User: What chemical problem does this site on the CASTOR ACT domain-containing protein pose for an antibody Fv?
Target: MIKKKYLKNGKVYVWKETFAIIKAKKPYLKAFANIIDKNETTVIIEQSKYNEKNAIEIEKNWKILTFDMVLPFEVVGFLAKVSKVLADEKIPIFAISAYSTDHILVKEKDLIRAEQKLKELGCTIEDKGSD
Starting design: VH: QVQLQESGPGLVAPSQSLSITCTVSGFSRTSYYVNWVRQPPGKGLEWLGMISTYGLTAYNSALKSRLSISKDNSKSQVFLKMNSLHTDDTARYYCAREENLGMEYWGQGTTVTVSS VL: DIVLTQSPASLSASVGETVTITCRASGNIGISLAWYQQKQGKSPQLLVYYDGNLADGVPSRFSGSGSGTQYSLKINSLQPDDFGSYYCQHLDYPTTFGGGTKLEIK

Folding the sequences together gives this model.
């Protein structure tokens, strides 16, 4: 179980863009993420930039929260704690773990509640972008 | 340091609309909610609504039908519009910015009097 | 919407005394409660947030406690600068404020 003190200095950024999650025919070179496995290609891309001809299925109106936190030892419990807090609030998520960072996607309508629960855990939430 | 300043009309007639501007200065990378809070003379604080960094809004349910909050990021401004004014809408109107703790930054407020 | 009921509505106390102001929520709001101080003619200032944490620069003689539906703000060793009005706020949106408590120094 992650202690509150580790979350108190946790930095979370929210990307200013709204994203789509796409079951796609082909990956996009400039997408946020491409997940290519034996069964399908999943693309996470800015909602304004997807191509309908490449999209098999589309889930719109996602916001990305990136967890860029240095944890001393127990990285494994962090994502579980955050996911449980959001699940207790009935907030559906799409989660991606990258080499150095974790990303959680929530629907735009759920963003305020998600941010509030992360602040309650002690996280600092920042904008990812130049606005 | 983040600073907020409200600008409003002062005096408005009943049944007309109120428009107040909150101008935000200072740099912060923190995600925020800009809240509108009013205080009638000699009374307590009443939350009106808010707008997030991303344009998402929430409103006081009793006032929701009369309120609209919007923003212009290029001018660092947040706007409150309230329709169908009554004399009991007379109050000091504040904008207040929540970042991570609560409403950490407050403007000085602007007084709006609703009178014929 | 959550209704916050503060008590007492007003309170007089002497410098050096300890006072407690209470806030009761109409539904469970967990640790999501803040306290503000408003001196006459001034904007409110944040004192306490989530789970009784003090905002930066707030003296340690202030303490917030409570969870669920019952909350208290305690001021130890009351100073002349502490007079004014105090408001609780639940931190989830849509948010609300309590009715306020006016603290007067004898």
């Amino acid at each position: 179980m992650i202690k509150k003190k580790y979350l108190k200095n946790g930095k979370v950024y929210v990307w200013k863009e709204t994203f789509a999650i796409i079951k796609a025919k082909k990956p996009y070179l400039k997408a946020f993420a491409n997940i290519i496995d034996k069964n399908e290609t999943t693309v996470i891309i800015e909602q304004s930039k997807y191509n309908e001809k490449n999209a098999i299925e589309i889930e719109k109106n996602w916001k990305i929260l990136t967890f860029d936190m240095v944890l001393p030892f127990e990285v494994v419990g962090f994502l579980a704690k955050v996911s449980k807090v959001l699940a207790d609030e009935k907030i559906p998520i799409f989660a991606i773990s990258a080499y150095s960072t974790d990303h959680i996607l929530v629907k735009e309508k759920d963003l305020i509640r998600a941010e509030q629960k992360l602040k309650e855990l002690g996280c600092t939430i920042e904008d990812k972008g130049s606005d | 340091q983040v600073q907020l300043q409200e600008s409003g009309p002062g005096l408005v007639a009943p049944s007309q609309s109120l428009s107040i501007t909150c101008t935000v200065s200072g740099f912060s990378r923190t995600s925020y909610y800009v809240n509108w809070v009013r205080q009638p003379p000699g009374k307590g604080l009443e939350w009106l609504g808010m707008i997030s960094t991303y344009g998402l809004t929430a409103y006081n349910s009793a006032l929701k039908s009369r309120l609209s909050i919007s923003k212009d990021n290029s001018k660092s401004q947040v706007f409150l519009k309230m329709n169908s004014l009554h004399t009991d809408d007379t109050a000091r109107y504040y904008c207040a910015r929540e970042e991570n703790l609560g409403m950490e930054y407050w403007g000085q407020g602007t007084t709006v009097t609703v009178s014929s | 919407d959550i209704v916050l009921t503060q008590s007492p509505a007003s309170l007089s106390a002497s410098v050096g005394e300890t006072v407690t102001i209470t806030c009761r929520a109409s539904g469970n709001i967990g640790i999501s409660l803040a306290w503000y101080q408003q001196k006459q003619g001034k904007s409110p200032q944040l004192l306490v947030y989530y789970d009784g944490n003090l905002a930066d620069g707030v003296p340690s003689r202030f303490s917030g406690s409570g969870s669920g539906t019952q909350y208290s703000l305690k001021i130890n060793s009351l100073q002349p600068d502490d007079f004014g009005s105090y408001y609780c706020q639940h931190l989830d949106y849509p948010t609300t404020f309590g009715g306020g408590t006016k603290l007067e120094i004898k």

Advisor: The binder must cover hydrophobic side chains set among charges. A target helix presents L111 and I112 amid E108, E115, K119 and E120, while a strand from T124 to D127 offers backbone hydrogen bonds. Numbering is sequential along each chain, not an antibody scheme. All structures and mutation effects here are inferred from computational predictions, not measured.

User: The first round is heavy-chain S31D + light-chain Y93H. S31 rests on target I125 and pairs with its backbone; Y93 lies against target I112 and Q116. What happens?

Advisor: The pair is predicted to be damaging, and no reliable bound structure emerges. Aspartate may be repelled by target E126 and D127, and histidine may cover I112 less well.

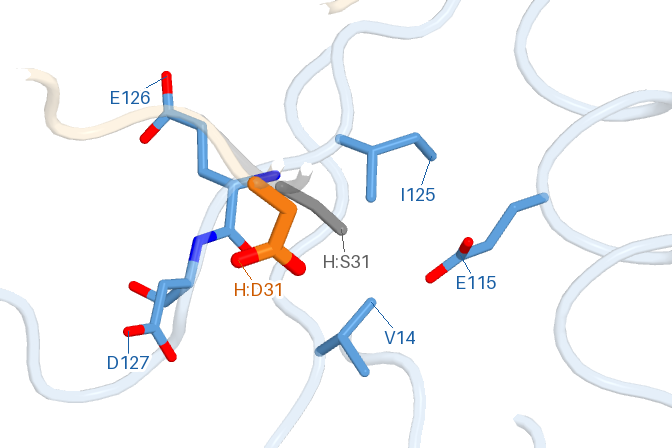
Heavy-chain S31D near target I125, E126 and D127, with the old side chain gray, the new one orange and target residues blue. The close-ups each come from a single predicted structure, whose polar contacts are dashed; a bond that most other predictions lack is treated as absent in the text.

User: And heavy-chain S31T + T53S, where T53 only grazes target D127?

Advisor: These are predicted to be tolerated, but the start remains the running best. T31 keeps the I125 contacts and adds hydrogen bonds to D127, which S53 still grazes. Heavy-chain Y54 loses its hydrogen bond to target V14 and its contact with K16, perhaps offsetting that gain.

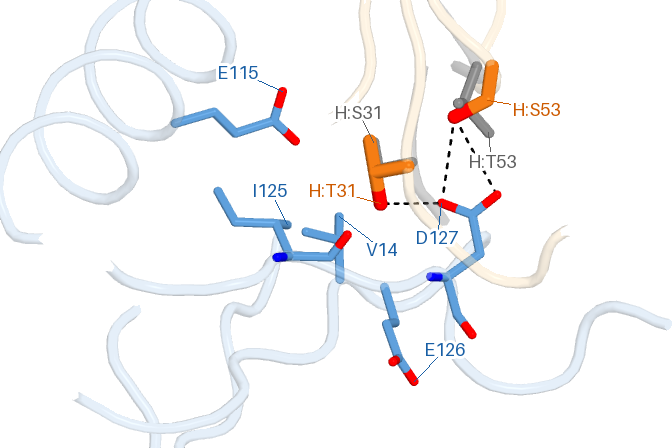
Heavy-chain S31T + T53S near target I125 and D127.

User: What about heavy-chain R29F + L56V? R29 pairs backbones with target D127, and L56 sits against target E108, L111 and I112.

Advisor: They are expected to reduce affinity, leaving the pose uncertain. Valine may fall short of the helix, or phenylalanine may suit the acidic surroundings less than arginine.

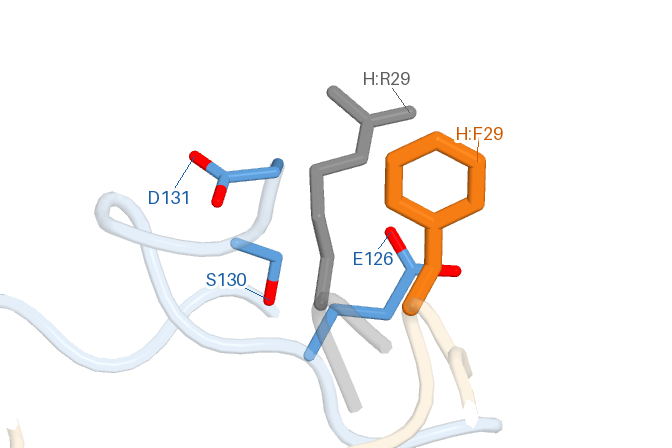
Heavy-chain R29F near target E126, S130 and D131.

User: Suppose heavy-chain S31D comes with heavy-chain E98Y, where E98 forms a salt bridge with target K119?

Advisor: The prediction is harmful, with no dependable pose. Tyrosine cannot form that bridge, and a second setback involving D31 casts suspicion on the aspartate without isolating it.

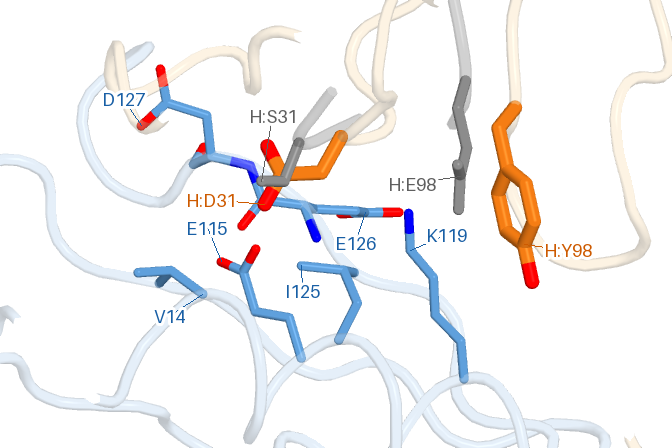
Heavy-chain S31D + E98Y near target K119, I125 and D127.

User: Next is heavy-chain T30I + Y54I. T30 skims the target strand. Y54 contacts target V14, K16, K63 and L111, hydrogen-bonding to D127 and the V14 backbone.

Advisor: This is predicted to be advantageous and becomes the running best. I30 still skims the strand, and I54 keeps only K63. Heavy-chain S31 gains a hydrogen bond to D127, while heavy-chain E98 loses its salt bridge. The contacts do not readily explain the gain, though a smaller residue 54 may let the loops settle differently.

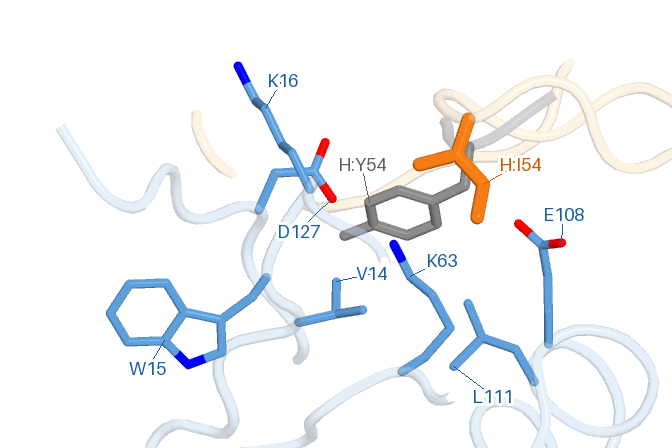
Heavy-chain Y54I near target V14, K16, K63 and L111.

User: How does heavy-chain N100D + light-chain I31F fare? N100 leans on target T124, and I31 on target E120.

Advisor: A large drop in affinity is expected, and the complex cannot be placed reliably. Extra negative charge may suit the strand poorly, or the ring may crowd E120.

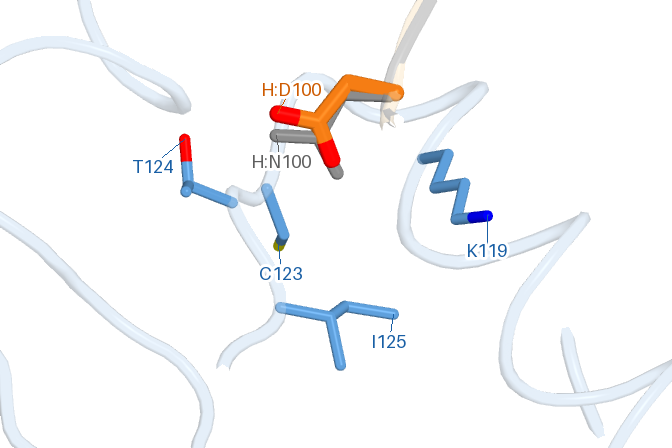
Heavy-chain N100D, overlaid on the earlier pose, near target K119, T124 and I125.

User: And heavy-chain I30T + T53K? I30 brushes the strand, while T53 now hydrogen-bonds to target D127.

Advisor: The combination is predicted to be damaging. T30 stays peripheral, K53 forms a salt bridge with D127, and heavy-chain E98 regains target K119. Those bridges may not repay the cost of shedding water, or the loss of isoleucine may matter.

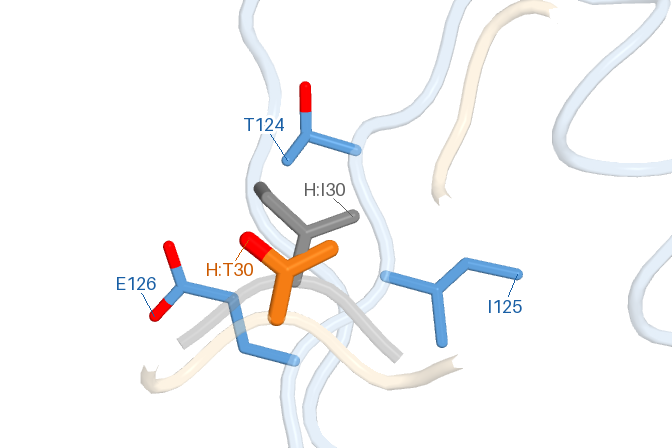
Heavy-chain I30T near target T124, I125 and E126.

User: What of heavy-chain S31Y + N100I? S31 now engages target I125, E126 and D127, and N100 touches target T124.

Advisor: They are predicted to be severely harmful, with no trustworthy pose. Tyrosine may be too bulky for close backbone pairing, though isoleucine could also disturb the approach to the strand.

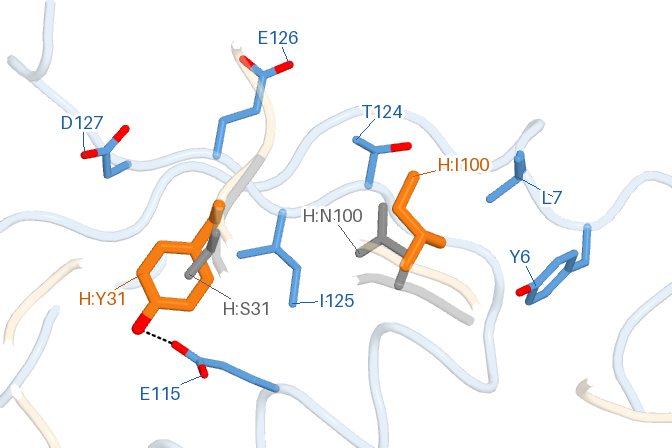
Heavy-chain S31Y + N100I near target T124, I125 and D127.

User: Then heavy-chain S31G + light-chain S32P, replacing that same serine and one that hydrogen-bonds to target E120?

Advisor: Predicted affinity falls steeply, and the binding geometry is unresolved. Both hydroxyls disappear, and glycine may loosen one loop while proline distorts the other.

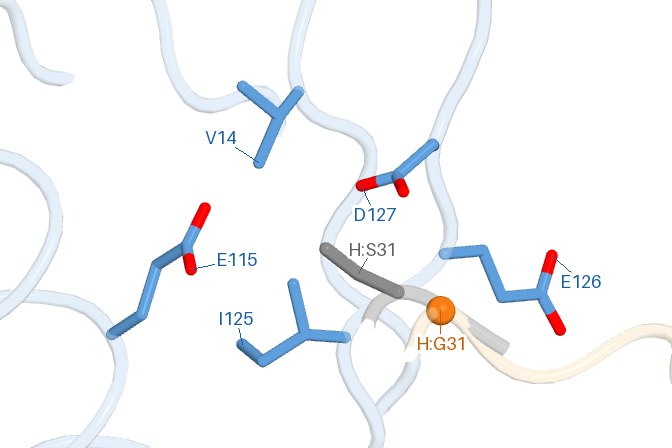
Heavy-chain S31G near target I125, E126 and D127.

User: What about heavy-chain I30R + light-chain N53Q? I30 hardly meets the target, and N53 has no consistent contact.

Advisor: These are predicted to be harmless, and the running best stands. R30 skims the strand and Q53 grazes target K4, so both probably remain largely in solvent. Elsewhere, heavy-chain Y33 gains target Q116 and light-chain S32 gains K117, while heavy-chain I54 leaves K63.

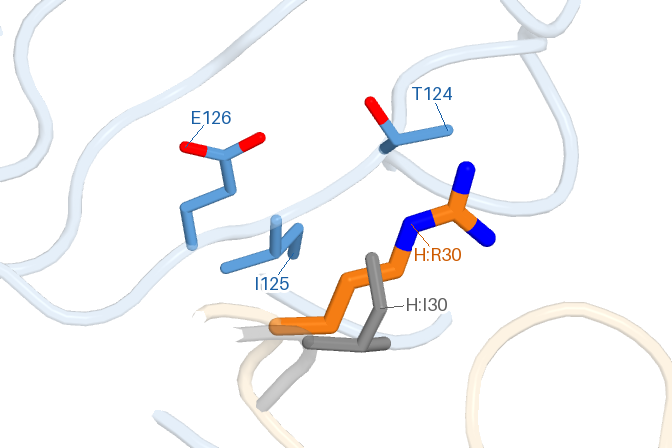
Heavy-chain I30R near target T124, I125 and E126.

User: Now light-chain D92S + Y93P. D92 has a salt bridge with target K117, and Y93 covers target I112 and Q116.

Advisor: The pair is expected to enhance affinity and is carried forward. S92 just brushes Q116, while P93 retains I112. Proline may stiffen the loop, and serine removes a charge that lay near target E120 in the starting design.

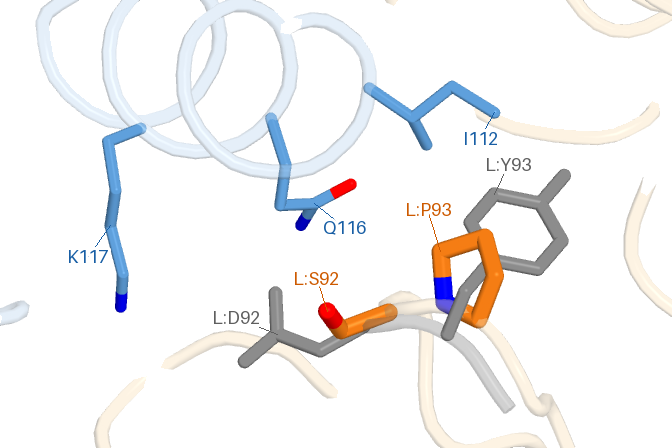
Light-chain D92S + Y93P near target I112, Q116 and K117.

User: And heavy-chain Y33L + light-chain G52I? Y33 rests on target I112 and hydrogen-bonds to E115; G52 makes no lasting contact.

Advisor: Severe damage is predicted, without a credible pose. Leucine cannot donate that hydrogen bond, and replacing glycine could strain the light-chain loop.

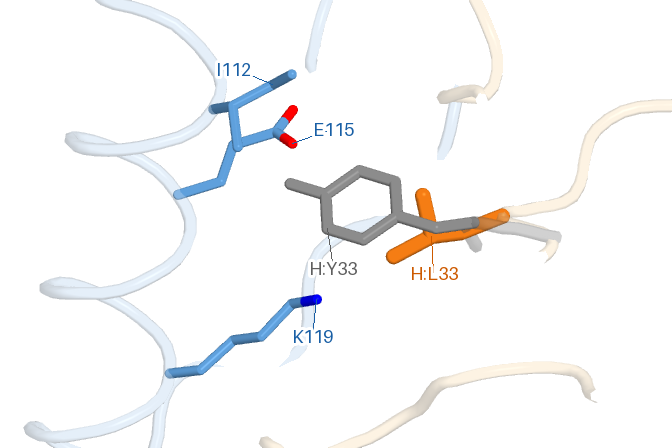
Heavy-chain Y33L, overlaid on the earlier pose, near target I112, E115 and K119.

User: What if heavy-chain Y33S replaces the same tyrosine, alongside heavy-chain E99D, where E99 makes a backbone hydrogen bond with target K119?

Advisor: That is expected to reduce affinity. D99 preserves the bond, but S33 loses steady contact with the target, suggesting that position 33 needs reach as well as a donor.

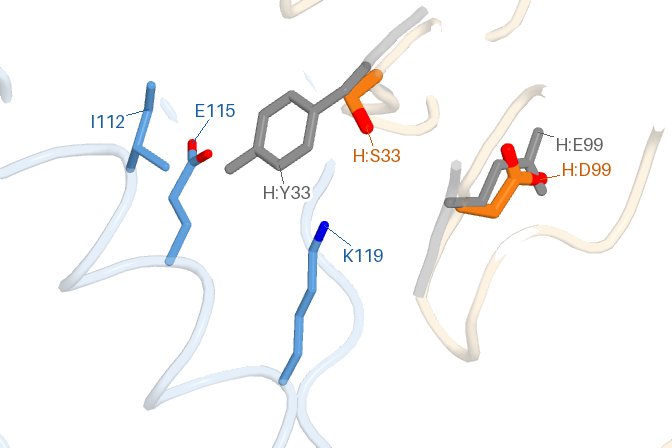
Heavy-chain Y33S + E99D near target I112, E115 and K119.

User: Next comes heavy-chain T53S + light-chain Y50F. T53 hydrogen-bonds to target D127; Y50 hydrogen-bonds to target Q116 and lies against K119 and E120.

Advisor: This is predicted to be helpful, giving a new running best. S53 keeps its bond, F50 rests on E120, and heavy-chain I54 gains contact with D127. T53S appeared in a neutral pair earlier, which hints that removing the tyrosine hydroxyl helps, although the background differs.

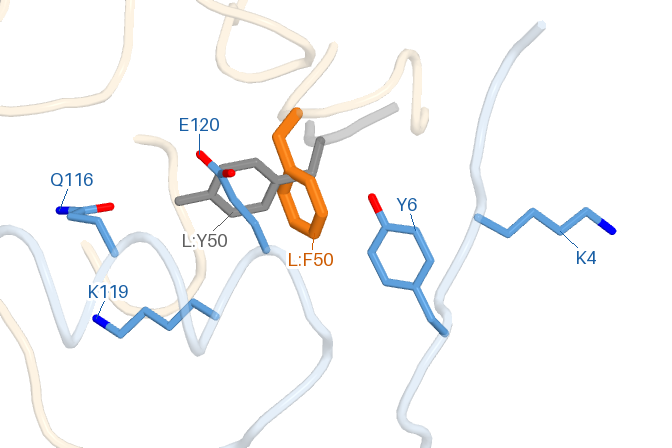
Light-chain Y50F near target Q116, K119 and E120.

User: How about heavy-chain E98G + light-chain I31W? E98 now only grazes target Q116, and I31 sits on target E120.

Advisor: They are predicted to be very harmful. G98 has no steady contact, and W31 meets target M1 instead of E120, although heavy-chain I30 gains T124 and E126. Glycine may loosen its loop, or, as with phenylalanine, a ring may fit light-chain position 31 badly.

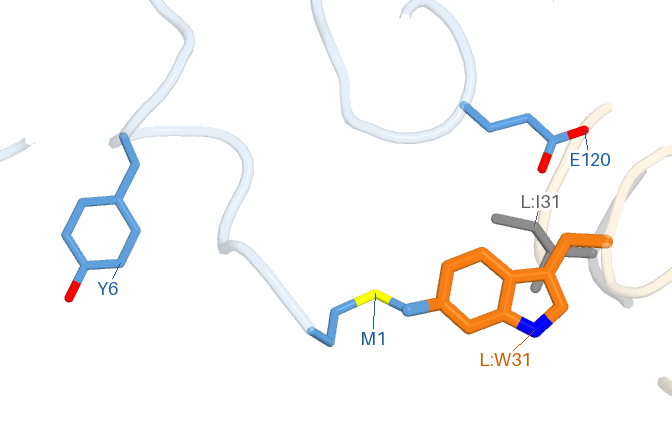
Light-chain I31W near target M1, Y6 and E120.

User: And heavy-chain Y33W + N100R? At this point Y33 only hydrogen-bonds to target E115, and N100 has no stable contact.

Advisor: The mutations are predicted to be advantageous, and both are kept. W33 retains the bond while spreading over target I112, E115, Q116 and K119, and R100 reaches T124. Heavy-chain I30 also gains T124, and heavy-chain I54 trades D127 for L111. The indole plausibly supplies both a donor and a broad surface, though arginine may share the credit.

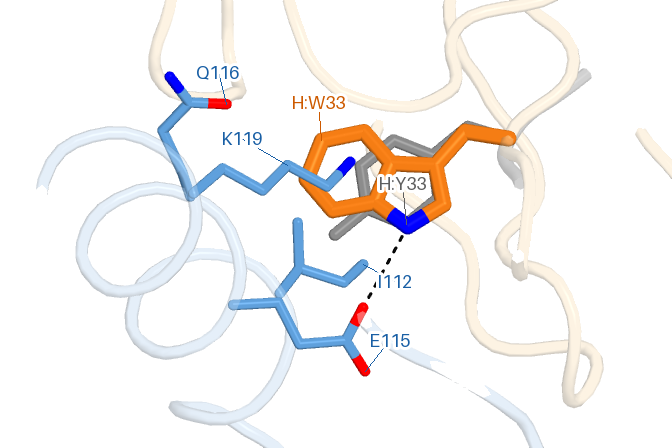
Heavy-chain Y33W near target I112, E115, Q116 and K119.

User: What about heavy-chain L56K + light-chain D56E? L56 covers target E108, L111 and I112, while D56 has no regular contact.

Advisor: Affinity is expected to fall, so the running best stays. K56 forms a salt bridge with E108 and keeps I112 but loses L111, and E56 remains unengaged. An exposed bridge probably compensates poorly for lost hydrophobic packing.

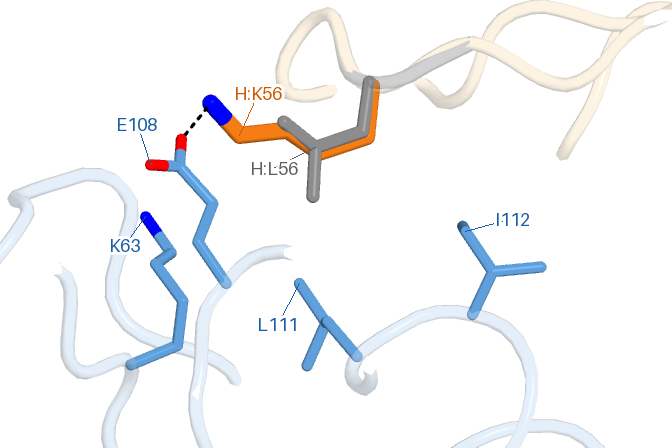
Heavy-chain L56K near target E108, L111 and I112.

User: Which design is best overall?

Advisor: It carries heavy-chain T30I + Y33W + T53S + Y54I + N100R and light-chain Y50F + D92S + Y93P. It is predicted to bind far better than the start, with a confidently modelled interface.
Final design: VH: QVQLQESGPGLVAPSQSLSITCTVSGFSRISYWVNWVRQPPGKGLEWLGMISSIGLTAYNSALKSRLSISKDNSKSQVFLKMNSLHTDDTARYYCAREERLGMEYWGQGTTVTVSS VL: DIVLTQSPASLSASVGETVTITCRASGNIGISLAWYQQKQGKSPQLLVYFDGNLADGVPSRFSGSGSGTQYSLKINSLQPDDFGSYYCQHLSPPTTFGGGTKLEIK

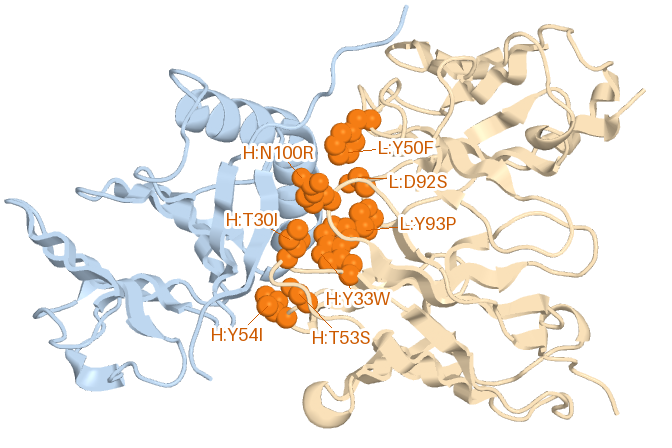
The whole final complex, with the target pale blue, the binder pale orange and side chains that differ from the start as orange spheres.

User: What does this target want from a binder?

Advisor: Since mutations come in pairs, individual preferences are inferences. Along the target strand, the predictions favor serine or threonine at heavy-chain 31 and 53, pairing with the I125 backbone and hydrogen-bonding to D127, with heavy-chain I30 and R100 against T124.

On the helix, they favor a large aromatic donor at heavy-chain 33 facing target E115, and nonpolar cover for L111 and I112 from heavy-chain M50, I54 and L56 and light-chain P93. Light-chain I31 and F50 pack against target E120, light-chain S32 hydrogen-bonds to K117 and E120, and heavy-chain E99 makes a backbone bond with K119.

The predictions argue against aspartate, glycine or bulk at heavy-chain 31, smaller residues at heavy-chain 33, rings at light-chain 31, and giving up snug packing or a short hydrogen bond for a lysine salt bridge.